The surface that this antibody Fv covers on its target, a bacterial DUF3781 domain-containing protein, is formed by two helical stretches and neighbouring loops. All structures and binding outcomes described here are computational predictions, and none comes from an experiment.

Target sequence: MNKEILLSNIDKIHTTKMGMDRIKKNLKLNTNDIIEYCKNKILDKNCNIYKQGKNWYCEINNIRITINAYSYTIITSHTIH

Starting Fv: VH: QVQLQESGPGLVKPSETLSLTCTVSGFSVSGYHWHWVRQAPGKGLEWLGVIDQDGKPYYNTPFTSRLTISVDTSKNQFSLKLSSVTAADTAVYYCAREKLQGLAHWGQGTLVTVSS VL: EIVLTQSPDFQSVTPKEKVTITCRASQSVGVGLHWYQQKPDQSPKLLIKHAKKLLSGIPSRFSGSGSGTDFTLTINSLEAEDAATYYCQQSYSDIWTFGQGTKLEIK

Predicted complex (target, then binder):
Amino acid sequence: MNKEILLSNIDKIHTTKMGMDRIKKNLKLNTNDIIEYCKNKILDKNCNIYKQGKNWYCEINNIRITINAYSYTIITSHTIH
Amino acid sequence: QVQLQESGPGLVKPSETLSLTCTVSGFSVSGYHWHWVRQAPGKGLEWLGVIDQDGKPYYNTPFTSRLTISVDTSKNQFSLKLSSVTAADTAVYYCAREKLQGLAHWGQGTLVTVSS
Amino acid sequence: EIVLTQSPDFQSVTPKEKVTITCRASQSVGVGLHWYQQKPDQSPKLLIKHAKKLLSGIPSRFSGSGSGTDFTLTINSLEAEDAATYYCQQSYSDIWTFGQGTKLEIK
């Protein structure tokens, strides 16, 4: 129920140029395709996905991806401990 | 334009190691999931394994002891090594790029024959 | 291992008719089921992702349905160029599997 809404809308997930640069820095990525990298993490069956307030939270491999539930904009991506 | 091209020997002797390389053009090999799939003549598709966007490999169960998939970022390539081959390993081998859990880009395939 | 069983193995079909191919999984794969077309001497081509999402550039006569264990690929008005072998594939498991294939030929 809950996560199926996000997963069925995976193609709508996006962010800004500044958002992509911040994600690349925060996650220490070597790829230019930042959005696909994040979508692959969200689609992983081991990703813990829950909605809280206005946001989806997607947690896997000590990474948290935060997505606005209405616009599907990636707000932040960073490591968690 | 995305292009994948398999390369390697077309003939391998039994008990030896089959070694193939996929050369990627049009974008970086870094940060994607890369797959190997094979097809014996006249048969269906068989998934061999993947190396994920973080460099971790996953192999189909029958191949876990014989298969190695790796990435060479400096050459923009990824590779397959299959050890101890037999005639049953004769197939067309495809490399493929995953896009959101579907294999959206495929190489043209290369036939590898295992024969004495 | 998740086994995918396609039905039928082979079908001889008339142009303009509706064709239905099924794929049944040995356990639930959610919507993690994808469809490919392979013409003779060609690489496979991805048609549908996640059970029903038609890829860009694929004719609208192709559609997919299902979730869990039972999935269907439909060709709503067969054209001669659709003669090919069709495969389903699951991505739910870390170990991916393909169905055995369904070969369509034109009468």

Numbering is sequential along each chain. Binder residues carry the prefix VH or VL, and unprefixed residues belong to the target. Each mutant is built on and compared with the incumbent, the best design so far.

The first mutant combines VH Q53A and VH E98Y, and predicted binding is far weaker. VH Q53, in CDR-H2, originally lies against Y37 and N40, hydrogen bonding to N40 and the Y37 backbone, while VH E98 only grazes E36 and N40. The mutant cannot be placed reliably on the target. Lost hydrogen bonds or crowding by the tyrosine could be responsible.

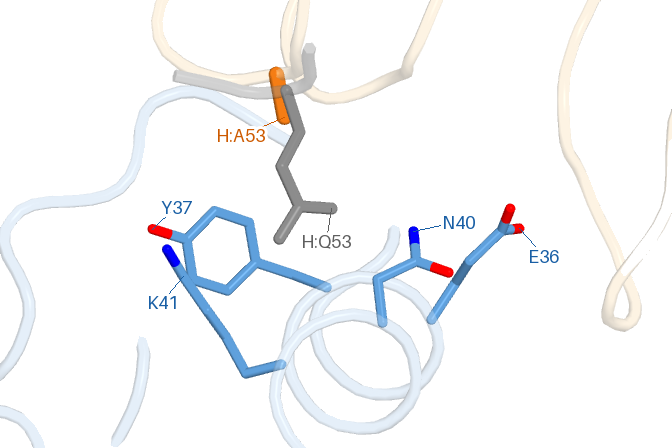
VH Q53A is overlaid on the earlier pose near E36, Y37, N40 and K41, with the old side chain gray, the new one orange and target residues blue. Only one of the repeated predictions is pictured each time, with dashes for its possible hydrogen bonds; the discussion ignores those that don't recur across predictions.

VH S30I, in CDR-H1, is predicted to be advantageous. The backbone hydrogen bond to T31 persists, and isoleucine adds packing against N30 and T31, suggesting that a larger nonpolar side chain covers this target loop better than serine. This mutant becomes the incumbent.

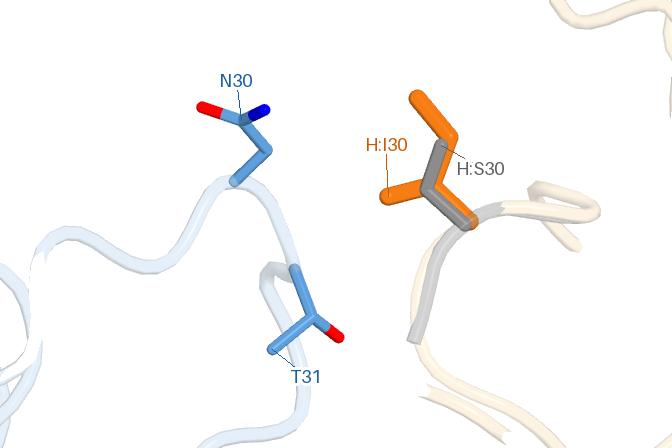
VH S30I is shown beside N30 and T31.

With VH Q53L and VH D54Y, predicted affinity decreases sharply. In the incumbent, VH D54 rests against Y37, hydrogen bonds to it and forms a salt bridge with K41. No dependable binding mode emerges for the mutant, plausibly because leucine cannot supply the glutamine's hydrogen bonds and tyrosine lacks the aspartate's charge.

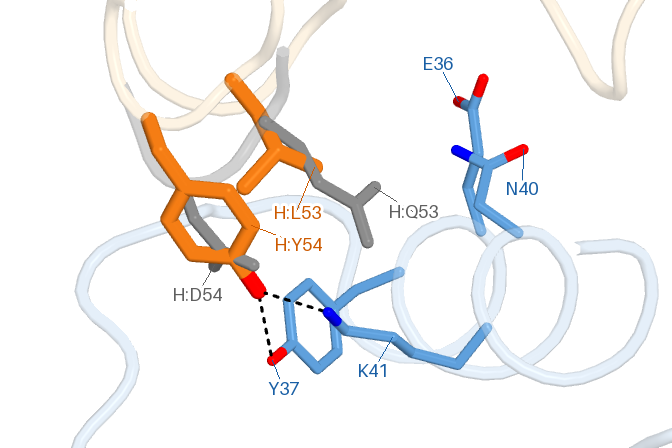
VH Q53L and VH D54Y are shown with E36, Y37, N40 and K41.

The combination of VH I30S, VH Y32K, VH A104L and VL Y92D is predicted to be severely damaging. It removes the isoleucine just gained, the VH tyrosine that contacts D33 and E36, and the VL tyrosine that leans on K45; VH A104 has no persistent contact. The resulting pose is too uncertain to implicate any one mutation.

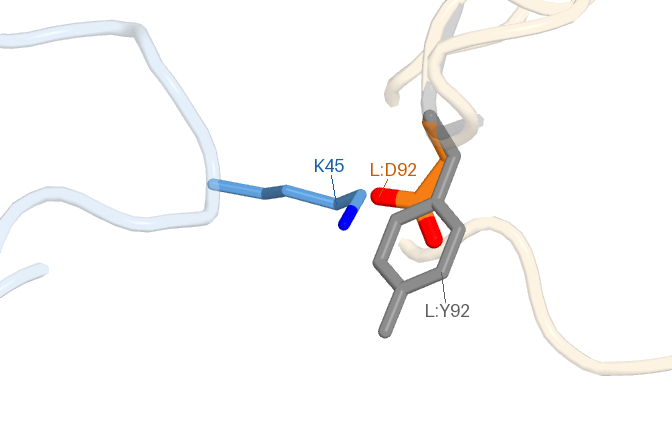
VL Y92D is overlaid on the earlier pose beside K45.

VH L100V, VL G30R, VL V31I and VL D94Y together give stronger predicted binding. In CDR-L3, an aspartate that scarcely reaches K45 becomes a tyrosine that lies against D44 and K45 and hydrogen bonds to D44 and N46. VL I31 gains a hydrophobic contact with L7, and VH V100 meets E36 and K39 where leucine met K39 and L43. Elsewhere, VH H33 gains a hydrogen bond to N40. These gains appear to outweigh placing VL R30 near the similarly charged K3 and losing hydrogen bonds to T31, D33 and L43. All four mutations are carried forward, with their individual contributions unresolved.

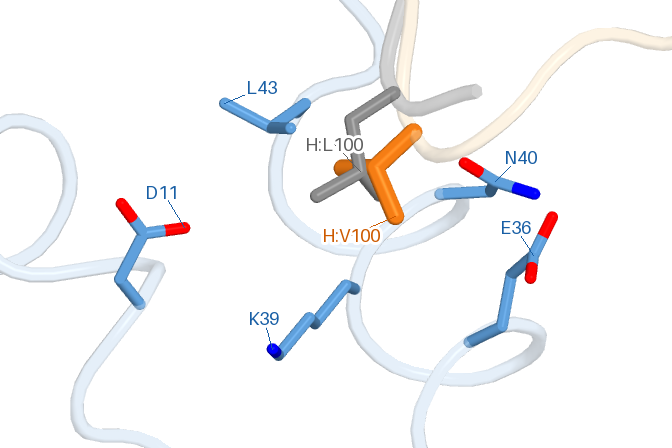
VH L100V is shown among D11, E36, K39, N40 and L43.

VL R30H is predicted to be tolerated, with essentially no change in binding. Histidine relieves the charge opposition with K3 and hydrogen bonds to E4. Meanwhile, VH R97 and VH V100 lose their contacts with E36, and VH K99 forms salt bridges with D33 and E36. The changes may offset one another, and the incumbent keeps its arginine.

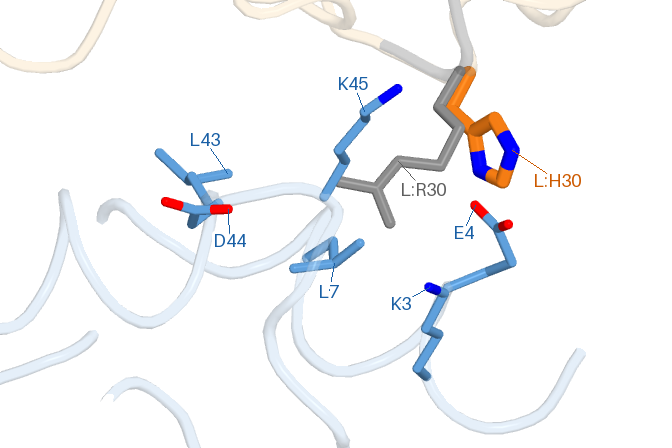
VL R30H is shown with nearby residues including K3, E4 and L7.

For the mutant carrying VH D54F, VH E98L, VL K53I and VL Y94F, predicted binding is much weaker. The new side chains cannot form the salt bridges from VH D54 to K41 and from VL K53 to D11, or the replaced residues' hydrogen bonds to Y37, D44 and N46. No reliable complex is obtained, so loss of polar pairing is a likely but unconfirmed cause.

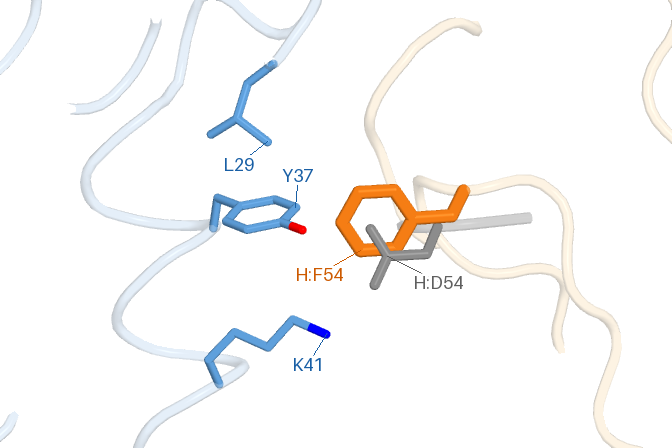
VH D54F is overlaid on the earlier pose near L29, Y37 and K41.

When VH Y32K is paired with VL A51R, predicted affinity increases. The tyrosine lay against the acidic D33 and E36, whereas lysine keeps contact with D33 and adds a salt bridge to it. VL R51 only brushes S8. Charge complementarity at D33 is the more evident explanation, although neither mutation is tested alone. Both enter the incumbent, showing that VH K32 can be accommodated despite its presence in an earlier rejected mutant.

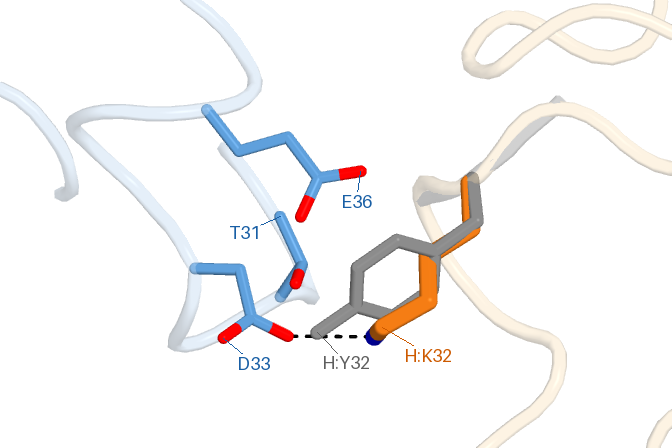
VH Y32K is shown with T31, D33 and E36.

The pair VL R30F and VL H50F is predicted to be damaging. VL F30 settles against E4 and L7, and VL F50 makes fuller contact with L43 than histidine did. However, packing is lost between VH V100 and E36 and between VL Y92 and K45, so the added rings may disturb the fit elsewhere.

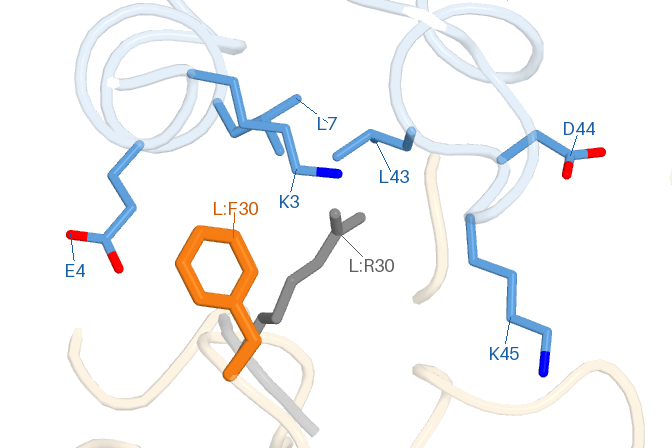
VL R30F is shown with K3, E4, L7 and the segment from L43 to K45.

VH G102A, in CDR-H3, weakens predicted binding. Neither residue has a lasting contact with the target, so the contacts do not explain the result. Glycine may permit a loop conformation that alanine disfavors.

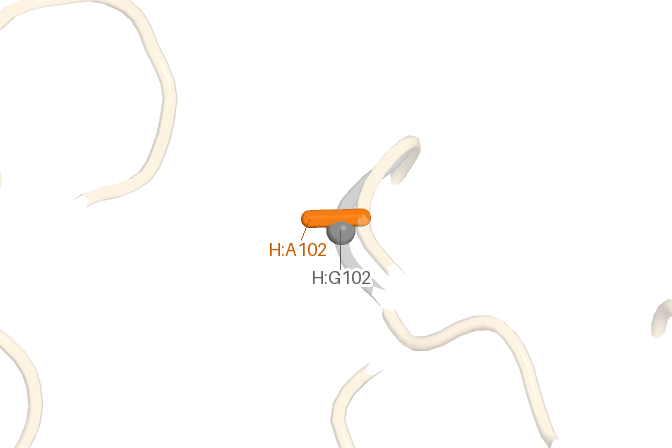
VH G102A is shown with no target residue close enough to draw.

Introducing VH V100E, VH Q101V, VL H50V and VL Y92E causes a large decrease in predicted affinity. VH E100 forms a salt bridge with K39 but also approaches the negatively charged D11. VH V101 still meets L43, VL V50 loses touch with the target, and VL E92 exchanges packing against K45 for a backbone hydrogen bond. Repulsion at D11 may contribute, as may the lost packing of VL I31 with L7 and of VL K53 with D11.

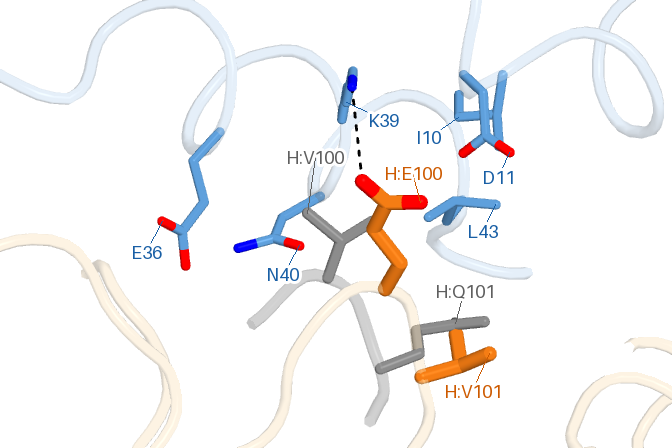
VH V100E and VH Q101V are shown among I10, D11, E36, K39, N40 and L43.

A mutant with VH F27N, VH G31H, VH R97K and VL R51Q has weaker predicted binding. VH H31 gains contacts with L29, N30, T31 and Y37, including a hydrogen bond to the N30 backbone, and VH K97 preserves the salt bridge to E36. VL Q51 gives up only a marginal contact with S8. These contacts offer little explanation; replacing VH F27, which hardly reaches the target, might unsettle CDR-H1.

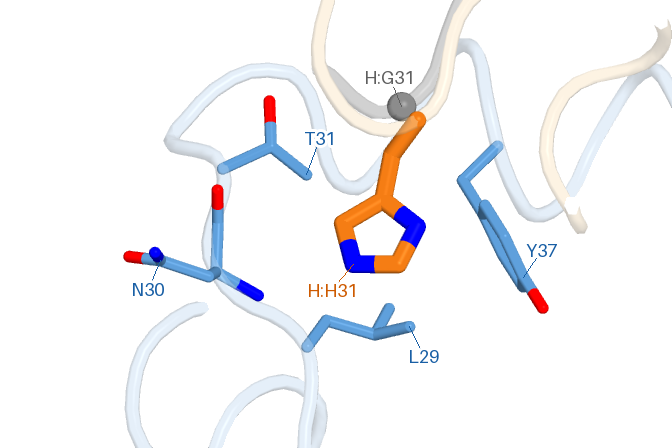
VH G31H is shown with L29, N30, T31 and Y37.

VH R97G, VL I31E, VL R51K and VL Y94F are jointly predicted to be highly damaging. Glycine removes the VH R97 salt bridge to E36, VL E31 meets S8 instead of L7, and VL K51 makes no stable contact. VL F94 lies against K45 and N46 but lacks the hydroxyl for hydrogen bonding. New salt bridges from VH K32 to E36 and from VL R30 to E4 apparently fail to compensate.

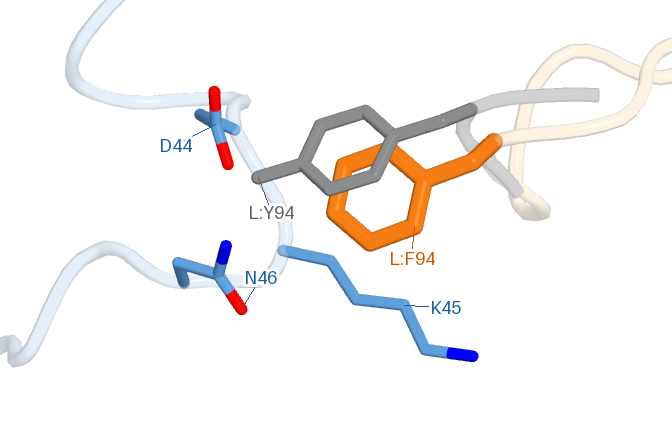
VL Y94F is shown beside D44, K45 and N46.

With VH Q53F and VL I31L, predicted affinity decreases. Leucine maintains the contact with L7. Phenylalanine covers E36, Y37 and N40 without the glutamine's hydrogen bonds, while VH D54 disengages from Y37 and VH H33 loses its packing with N40. Disruption of this polar cluster is the more probable cause.

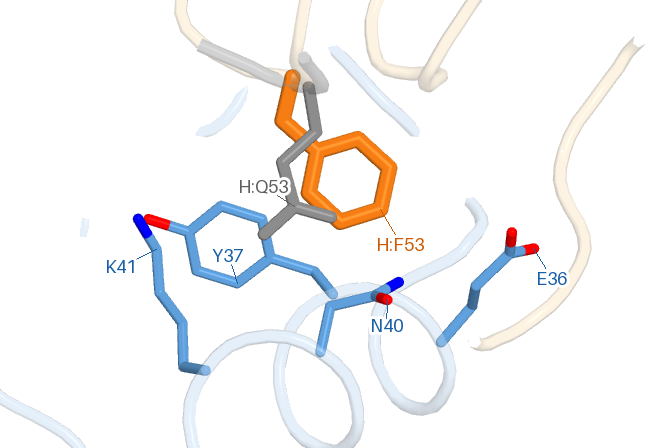
VH Q53F is shown with E36, Y37, N40 and K41.

VL Y92E alone leaves predicted binding about the same. Contact with K45 becomes marginal, and VL I31 gains packing with L43. The aromatic ring therefore seems dispensable, and this mutation by itself is unlikely to explain the large loss in the earlier mutant that included it. The incumbent is retained.

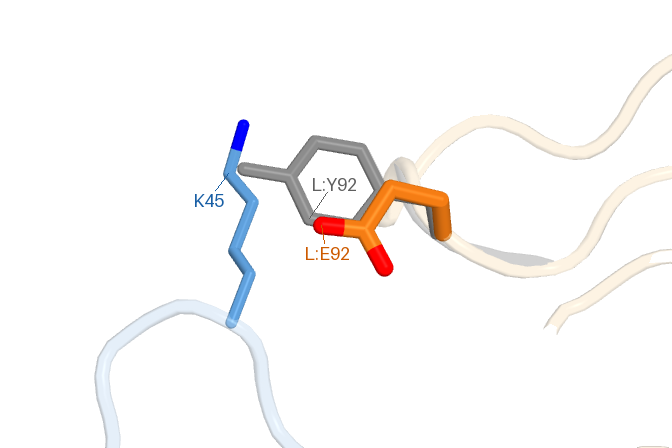
VL Y92E is shown beside K45.

The best design overall carries VH S30I, VH Y32K, VH L100V, VL G30R, VL V31I, VL A51R and VL D94Y. Its interface is modelled with confidence, and its predicted binding is far stronger than that of the starting Fv.

Final Fv: VH: QVQLQESGPGLVKPSETLSLTCTVSGFSVIGKHWHWVRQAPGKGLEWLGVIDQDGKPYYNTPFTSRLTISVDTSKNQFSLKLSSVTAADTAVYYCAREKVQGLAHWGQGTLVTVSS VL: EIVLTQSPDFQSVTPKEKVTITCRASQSVRIGLHWYQQKPDQSPKLLIKHRKKLLSGIPSRFSGSGSGTDFTLTINSLEAEDAATYYCQQSYSYIWTFGQGTKLEIK

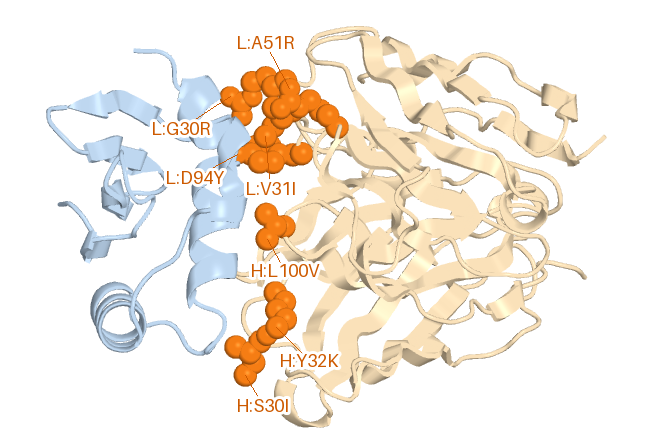
The final complex is shown with the target pale blue, the binder pale orange and side chains that differ from the start as orange spheres.

Against this target, the predictions favor a polar CDR-H2, with VH Q53 and VH D54 engaging Y37, N40 and K41, and basic residues opposite the target's acids: VH K32 at D33, VH R97 at E36 and VL K53 at D11. They also favor branched aliphatic side chains, with VH I30 at N30, VH V100 at E36 and K39, and VL I31 at L7, together with a hydrogen-bonding VL Y94 at D44 and N46. Most of these preferences are inferred from combined mutations, whereas those for VH I30 and VH G102 rest on single changes. The predictions argue against hydrophobic replacement of the polar anchors, an acidic side chain near D11 and enlargement of VH G102, and added contacts tend not to help when established ones are lost.